Editing a minibinder against YlqD

The target is the YlqD protein from Pectinatus: MDSITLQSPVTVKAKVTEKFKTDMLFNLKREIEKIDAEVSHIDKDMKQLLAEENNDMQRVSAMLQRMEEEKHKRLSYKENLNHKIADTEGLEIGAEVVQGTLQRLIEIKVGDMMPEIMNTELLVEDGKIIEMRA

The starting binder is a 67-residue miniprotein: MKEEFYLEVGPEQKVYKLTLDLDDPDDSKALLFALQLLSNPFADEEDVDEAKEEFARSGGSMEEVSR

In silico complex, binder last:
């Protein structure tokens, strides 16, 4: 066997520009608005459940607990989004921010440099790939 | 030249194959859009469809990989 195929992570980073900060803040605030709407719907559903005549208190209690858990998950995520907003506002132009991780398939052979093929990073500035680090 | 990457999304760990040209800035913008949008643990099918549309506008693609 002369080679094998592996999944290798690719880290995508963005170089901070004014446009990046503006776009990122817009998207974070949009996510918060969506989360707020979802929490509002959960609150309305819980209020409606409590207002209905229902003889099965165990079922109602279980449903309320599930709804509270779903609300809590969303509020916790919203708190993370608010932190990201503050972090984004404080970013300096030219800083690098991790955006996410992709996987790619690579073929390795005898003699390959393992660190080089295992540590790929893509640096994007305003939609353009300006650097690929291996 | 188009490259293929794989992105795992959401609590069900669905995997999407991304096809994009790293030299095409429209594909790179679609990639960043998708990464930002789909990092939301509550991302739903509408969010996935929005990301797919962004890739389609850029000439790339985002397709679910069956497991």
């Amino acid at each position: 066997m002369d080679s094998i195929t592996l999944q290798s992570p690719v880290t995508v980073k963005a170089k901070v520009t004014e446009k990046f900060k503006t776009d990122m803040l817009f998207n974070l605030k949009r996510e918060i608005e969506k989360i707020d709407a979802e929490v509002s719907h959960i609150d309305k559903d819980m209020k409606q459940l409590l207002a209905e005549e229902n003889n099965d208190m165990q079922r109602v209690s279980a449903m309320l607990q599930r709804m509270e858990e779903e609300k809590h998950k969303r509020l916790s995520y919203k708190e993370n989004l608010n932190h990201k907003i503050a972090d984004t506002e404080g970013l300096e132009i030219g800083a690098e921010v991790v955006q996410g991780t992709l996987q790619r398939l690579i073929e390795i052979k005898v003699g390959d440099m393992m660190p080089e093929i295992m540590n790929t990073e893509l640096l994007v500035e305003d939609g353009k790939i300006i650097e690929m680090r291996a | 030249m188009k490259e293929e990457f794989y992105l795992e999304v959401g609590p069900e760990q669905k995997v999407y194959k991304l096809t994009l040209d790293l030299d095409d800035p429209d594909d790179s913008k679609a990639l960043l859009f998708a990464l930002q949008l789909l990092s939301n643990p509550f991302a739903d099918e509408e969010d996935v469809d929005e990301a797919k549309e962004e890739f389609a506008r850029s000439g790339g693609s985002m397709e679910e990989v069956s497991r």

The site has two parts. The target's strands offer hydrophobic side chains, including V10, V12, L102, V124 and I129, which meet the binder's first strand and first helix. The target's helices offer a more polar surface, including N27, R30, E31, K34, K73, R74 and Y77, which mainly meets the binder's second helix and the loop before it.

All structures and binding effects here are computed predictions, not measurements. Each design is made from the best one so far, called the template, and is compared with it.

Could you tell me whether L31→P, in the binder's first helix, tends to improve or spoil binding?

Result: It is predicted to spoil it. Leucine rests against target L102, whereas proline finds no lasting partner, and binder L22 and L35 lose contacts too. Proline lacks the backbone NH that a helix uses for hydrogen bonding, so it probably disturbs the helix as well. We keep leucine.

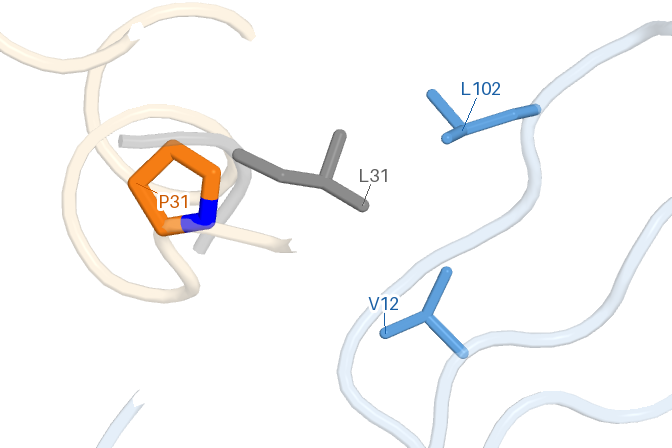
L31→P beside target V12 and L102, with the old side chain gray, the new one orange and target residues blue. Here and below, any dashes link polar atoms that lie close in one sampled model; only those that persist from model to model count as bonds in the text.

Would you expect E8→P, in the first strand, to destabilise the complex?

Result: No, predicted stability stays about the same. Neither glutamate nor proline makes steady contact with the target, and the strand apparently tolerates proline at this point. The template is unchanged.

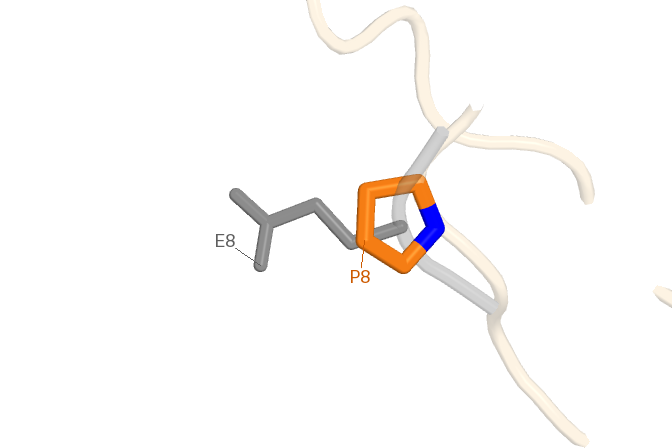
E8→P, with no target residue near enough to draw.

Is the L31→F design going to bind the target worse?

Result: Yes, far worse in the prediction. Phenylalanine keeps the contact with target L102 and adds V12, so the contacts alone do not explain the loss. Perhaps a rigid ring fits badly where leucine sits comfortably. Touching more of the target need not mean fitting it better, and leucine stays.

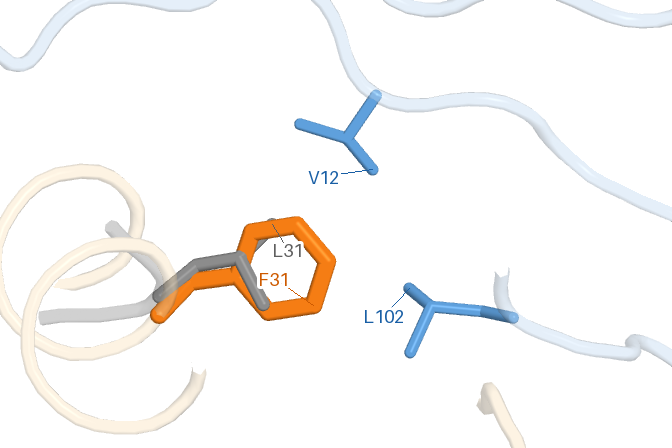
L31→F beside target V12 and L102.

Is the design with L32→M, one step along the helix, a weaker or stronger partner?

Result: Stronger, the prediction suggests. Leucine lies against target Q99 and V124; methionine retains both and also reaches V12 and A14. Its longer, unbranched chain probably settles further into this largely hydrophobic patch. This design becomes the template.

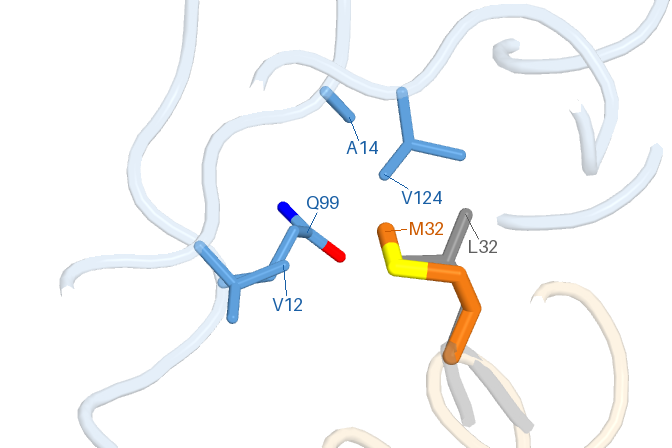
L32→M among target V12, A14, Q99 and V124.

Can you tell me whether F5→Q, in the first strand, improves or worsens binding?

Result: It greatly worsens predicted binding. Phenylalanine nestles against target V10, L102 and R104. With glutamine, the binder cannot be placed reliably, so we have no new contacts to read. The ring likely anchors the strand on a surface that a polar amide covers poorly. We keep F5.

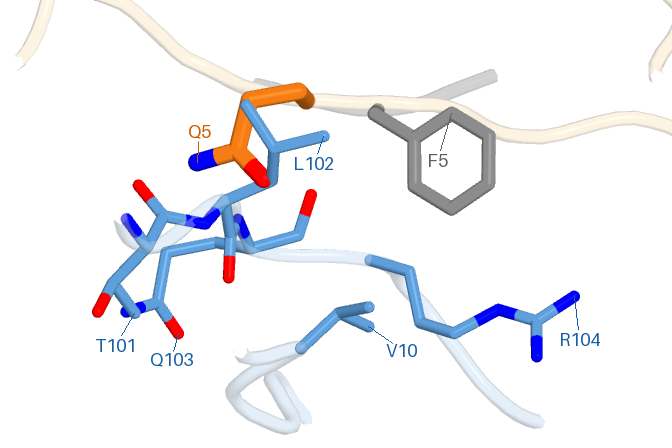
F5→Q laid onto the template's pose, with target V10, L102 and R104.

Do E3→V in the first strand, Q36→R in the first helix and E50→A in the second together tend to improve or spoil binding?

Result: They are predicted to spoil it. Q36 hydrogen-bonds to target N27, while arginine only grazes N27 and E31. Alanine removes the salt bridge to target R30, and valine, replacing an unengaged glutamate, merely brushes target R104. Binder L7 and L31 also leave target L102. The lost polar pairings may matter, but we cannot single out one edit. None is kept.

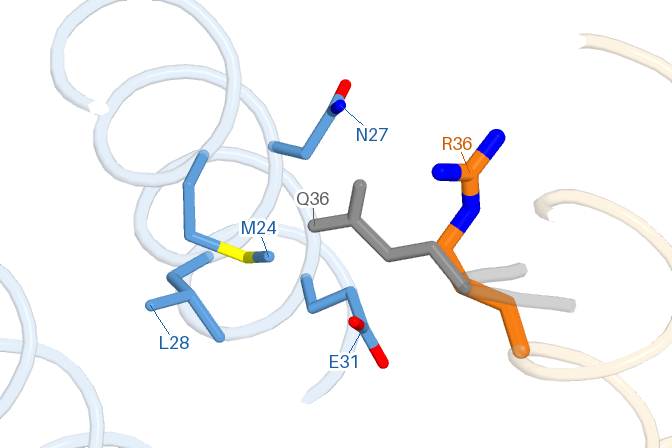
Q36→R near target M24, N27, L28 and E31.

Would you expect S28→I, early in the first helix, to destabilise the complex?

Result: No, the modelled complex is stabilised. In the template, serine hardly reaches target G127 and I129. Isoleucine sits against both and against V124, probably covering hydrophobic surface that serine leaves open. I28 joins M32 in the template.

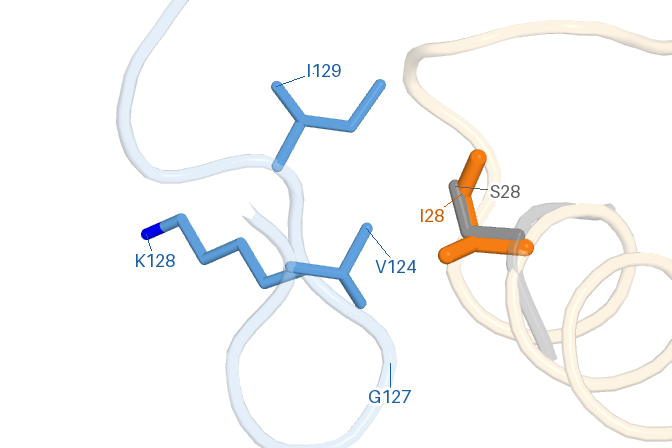
S28→I beside target V124, G127, K128 and I129.

Is a design with E4→R in the first strand, plus L35→F and Q36→M in the first helix, going to bind worse?

Result: No, about equally, as computed. Phenylalanine keeps leucine's contacts with target V12, Q99 and G100 and adds T101 and L102. Methionine stays against target N27 but gives up the hydrogen bond, and position 4 only skims target R104 either way. Gains and losses may cancel. The template stands.

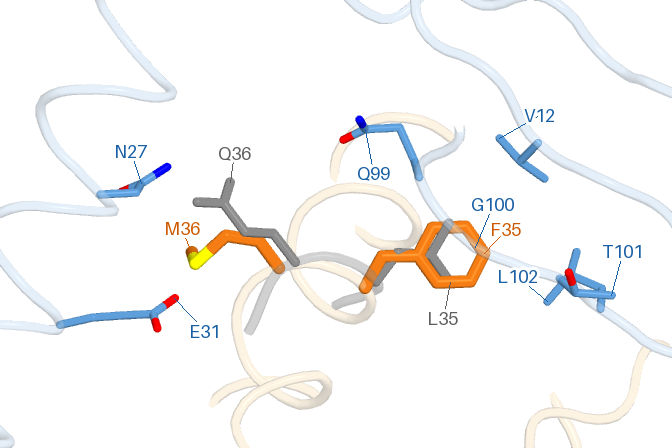
L35→F and Q36→M with target V12, N27, E31 and Q99 to L102.

Does D47→V, in the second helix, make a weaker or stronger partner?

Result: Apparently neither, in the prediction. Aspartate forms a salt bridge with target K34, which valine scarcely reaches. That bridge may be worth little, as is common where water competes for the charges. We keep D47.

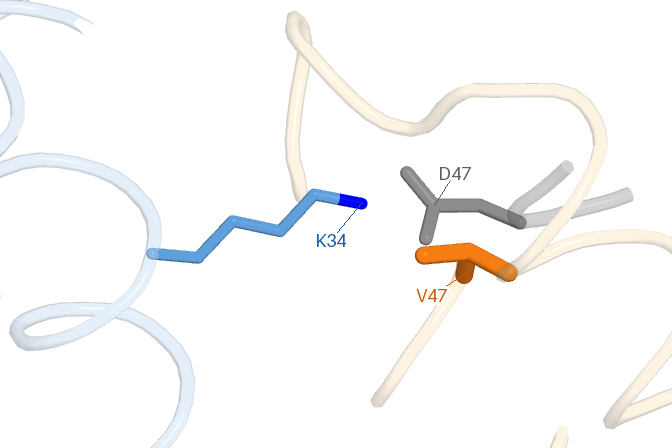
D47→V beside target K34.

Can you tell me whether I28→V and E50→A, with R67→Q at the binder's C-terminus, improve or worsen binding?

Result: Neither; the prediction looks neutral. Valine meets target V124, G127 and I129 just as isoleucine does, and position 67 stays out of the interface. The salt bridge to target R30 goes, while binder D44 gains one with target K34, possibly compensating. These edits are not carried forward.

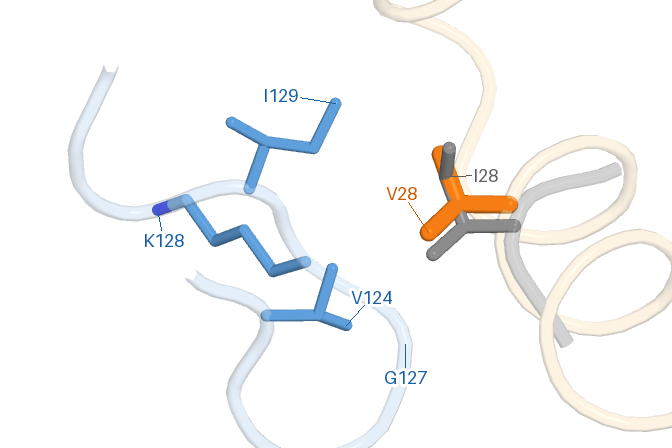
I28→V beside target V124, G127, K128 and I129.

Could you say whether F42→L, in the loop between the binder's helices, tends to improve or spoil binding?

Result: It is predicted to do neither. Both side chains lie against target K73, R74 and Y77. Lysine and arginine have long hydrocarbon stems, and nonpolar contact with these and the tyrosine seems not to require an aromatic partner. F42 remains.

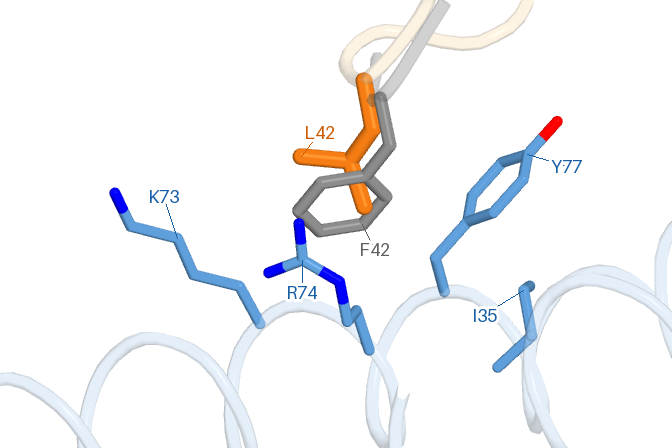
F42→L near target I35, K73, R74 and Y77.

Would you expect L31→Y, back in the first helix, to destabilise the complex?

Result: Yes, the modelled complex is destabilised. Like phenylalanine, tyrosine touches target V12 as well as L102, but neighbouring binder M32 loses its hold on target V12 and A14. Both rings fare worse than leucine, which suggests crowding at this position. The template keeps L31.

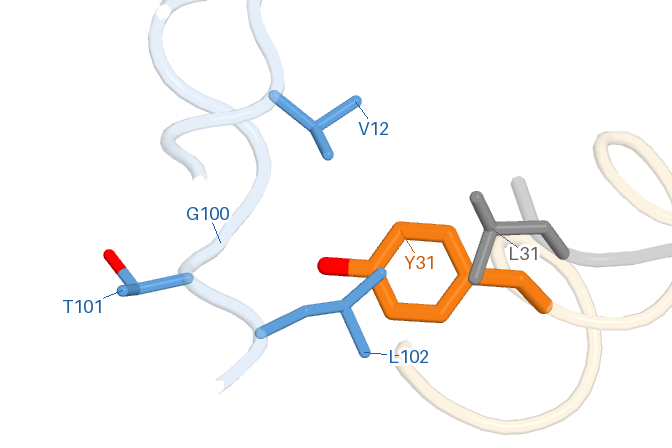
L31→Y beside target V12, G100, T101 and L102.

Is a design with L7→A in the first strand, plus I28→G and L35→R in the first helix, going to bind worse?

Result: Yes, worse, as computed. Alanine loses leucine's contact with target L102. Glycine makes a backbone hydrogen bond with target G127 but has no side chain to cover V124 and I129. Arginine retains the contacts of L35, reaches target L102 and hydrogen-bonds to the backbone of target Q99 and T101. The new polar bonds apparently fail to repay the lost hydrophobic contact, though no edit is isolated. We discard all three.

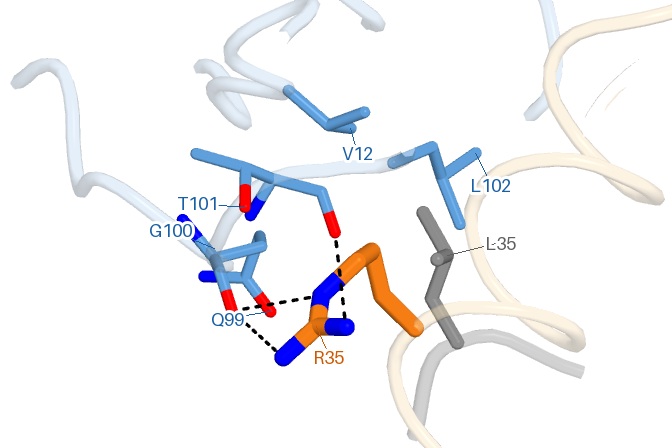
L35→R with target V12 and Q99 to L102.

Does S39→A, at the end of the first helix, make a weaker or stronger partner?

Result: Neither, the prediction suggests. Both small side chains only brush target Y77, so the serine hydroxyl seems to contribute little. The template is unchanged.

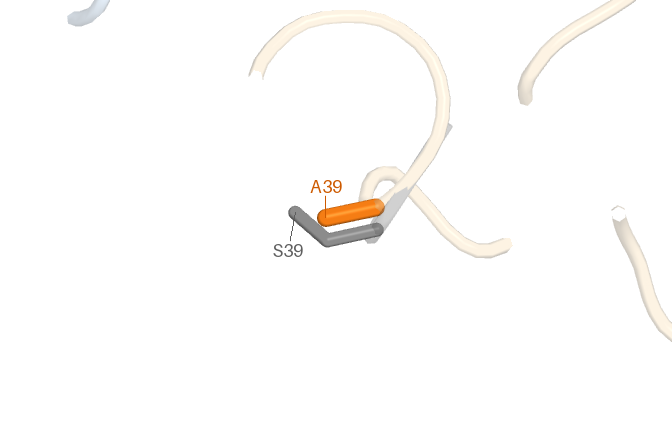
S39→A, with no target residue close enough to be shown.

Can you tell me whether I28→N and F33→H in the first helix, with D47→E in the second, improve or worsen binding?

Result: Neither; predicted binding is about the same. Asparagine gives up target V124 but stays against G127 and I129 and hydrogen-bonds to the G127 backbone, which may offset the loss. Histidine drops a faint contact with target R30, and glutamate preserves the salt bridge to target K34. In this company, position 28 tolerates a polar residue. The template stands.

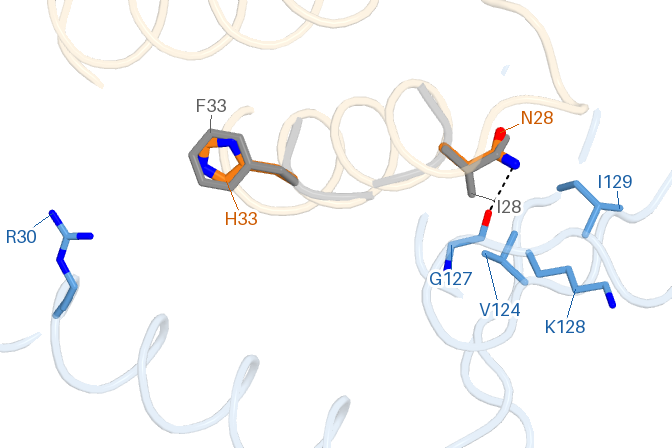
I28→N and F33→H with target R30, V124, G127, K128 and I129.

Do D27→Q in the first helix, N40→S in the following loop and R57→K in the second helix tend to improve or spoil binding?

Result: They are predicted to improve it. Serine keeps asparagine's contact with target Y77 and adds a hydrogen bond to target E31, whose carboxylate suits a hydroxyl donor. Binder L35 also trades target G100 for L102. Positions 27 and 57 have no steady contact before or after, so S40 is a plausible contributor, but its effect is not separated from theirs. All three enter the template.

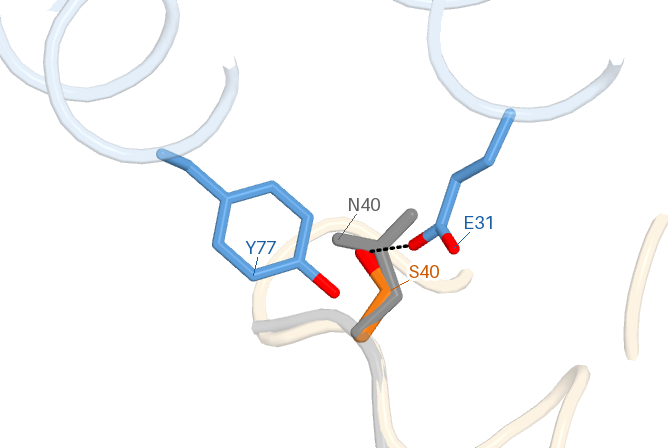
N40→S beside target E31 and Y77.

Would you expect D26→E, near the start of the first helix, to destabilise the complex?

Result: No, computed stability stays much the same. The charge is conserved and neither side chain engages the target. Binder L35 slips off target Q99 without evident cost. We keep D26.

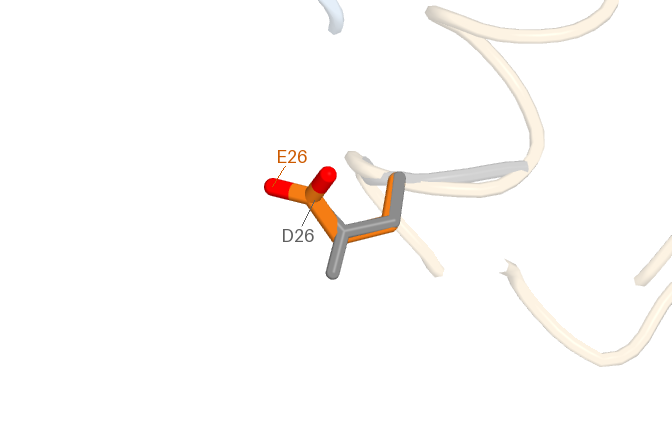
D26→E, with no target residue within drawing range.

Is a design with M32→V in the first helix, plus P41→F and F42→K in the loop, going to bind worse?

Result: Yes, worse in the prediction. The short valine retains only target Q99, losing V12, A14 and V124. Phenylalanine at 41 loses proline's contact with target Y77. Lysine at 42 still meets Y77 but brings a positive charge close to target R74. Any of these could contribute, and none is kept.

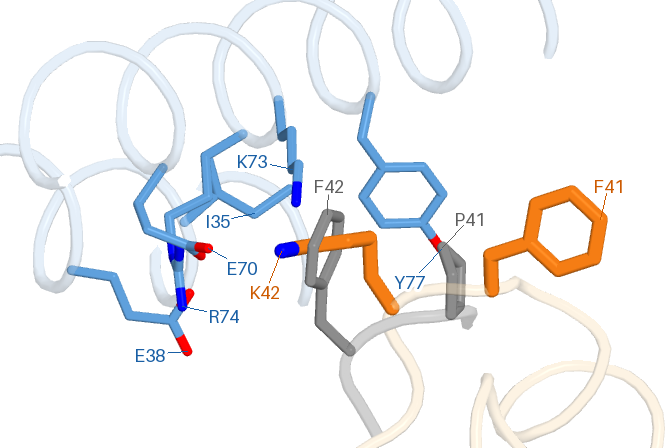
P41→F and F42→K near target I35, E38, E70, K73, R74 and Y77.

The best design carries D27→Q, S28→I, L32→M, N40→S and R57→K. It is predicted to bind far better than the start, with a confidently modelled interface.

Its sequence is: MKEEFYLEVGPEQKVYKLTLDLDDPDQIKALMFALQLLSSPFADEEDVDEAKEEFAKSGGSMEEVSR

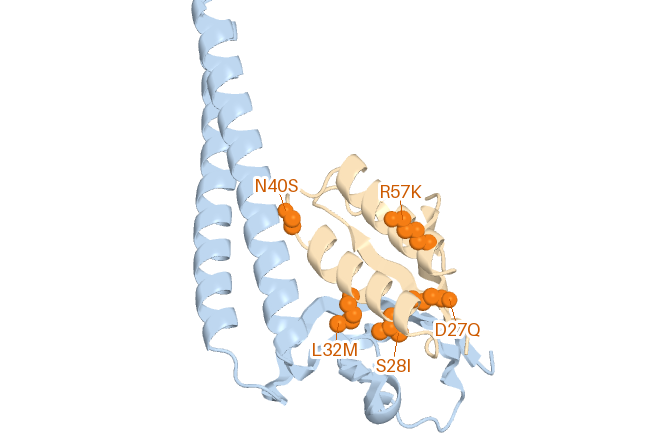
The final complex, with the target pale blue, the binder pale orange and side chains that differ from the start as orange spheres.

So what does this target want from a binder? The predictions favor well-fitted hydrophobic cover over its strands. That means phenylalanine at binder position 5 against target V10, L102 and R104, next to the backbone pairing of binder Y6 with target Q103. In the first helix, they favor leucine at 31 against target L102 and methionine at 32 reaching target V12 and A14. Position 28 does well with a side chain that reaches target G127 and I129: isoleucine improves on serine, while valine and asparagine hold level in combined edits.

Against the target's helices, the predictions are more permissive. Binder position 42 takes phenylalanine or leucine, and the salt bridges from binder D47 and E50 each appear dispensable. The favored design has serine at 40 bonding to target E31, although that edit is never tested alone.

The predictions argue against glutamine at binder position 5 and against proline or an aromatic ring at 31. Less certainly, because the edits come in groups, they also disfavor cutting back the side chains at 7 and 32, removing the one at 28, and placing a positive charge beside target R74.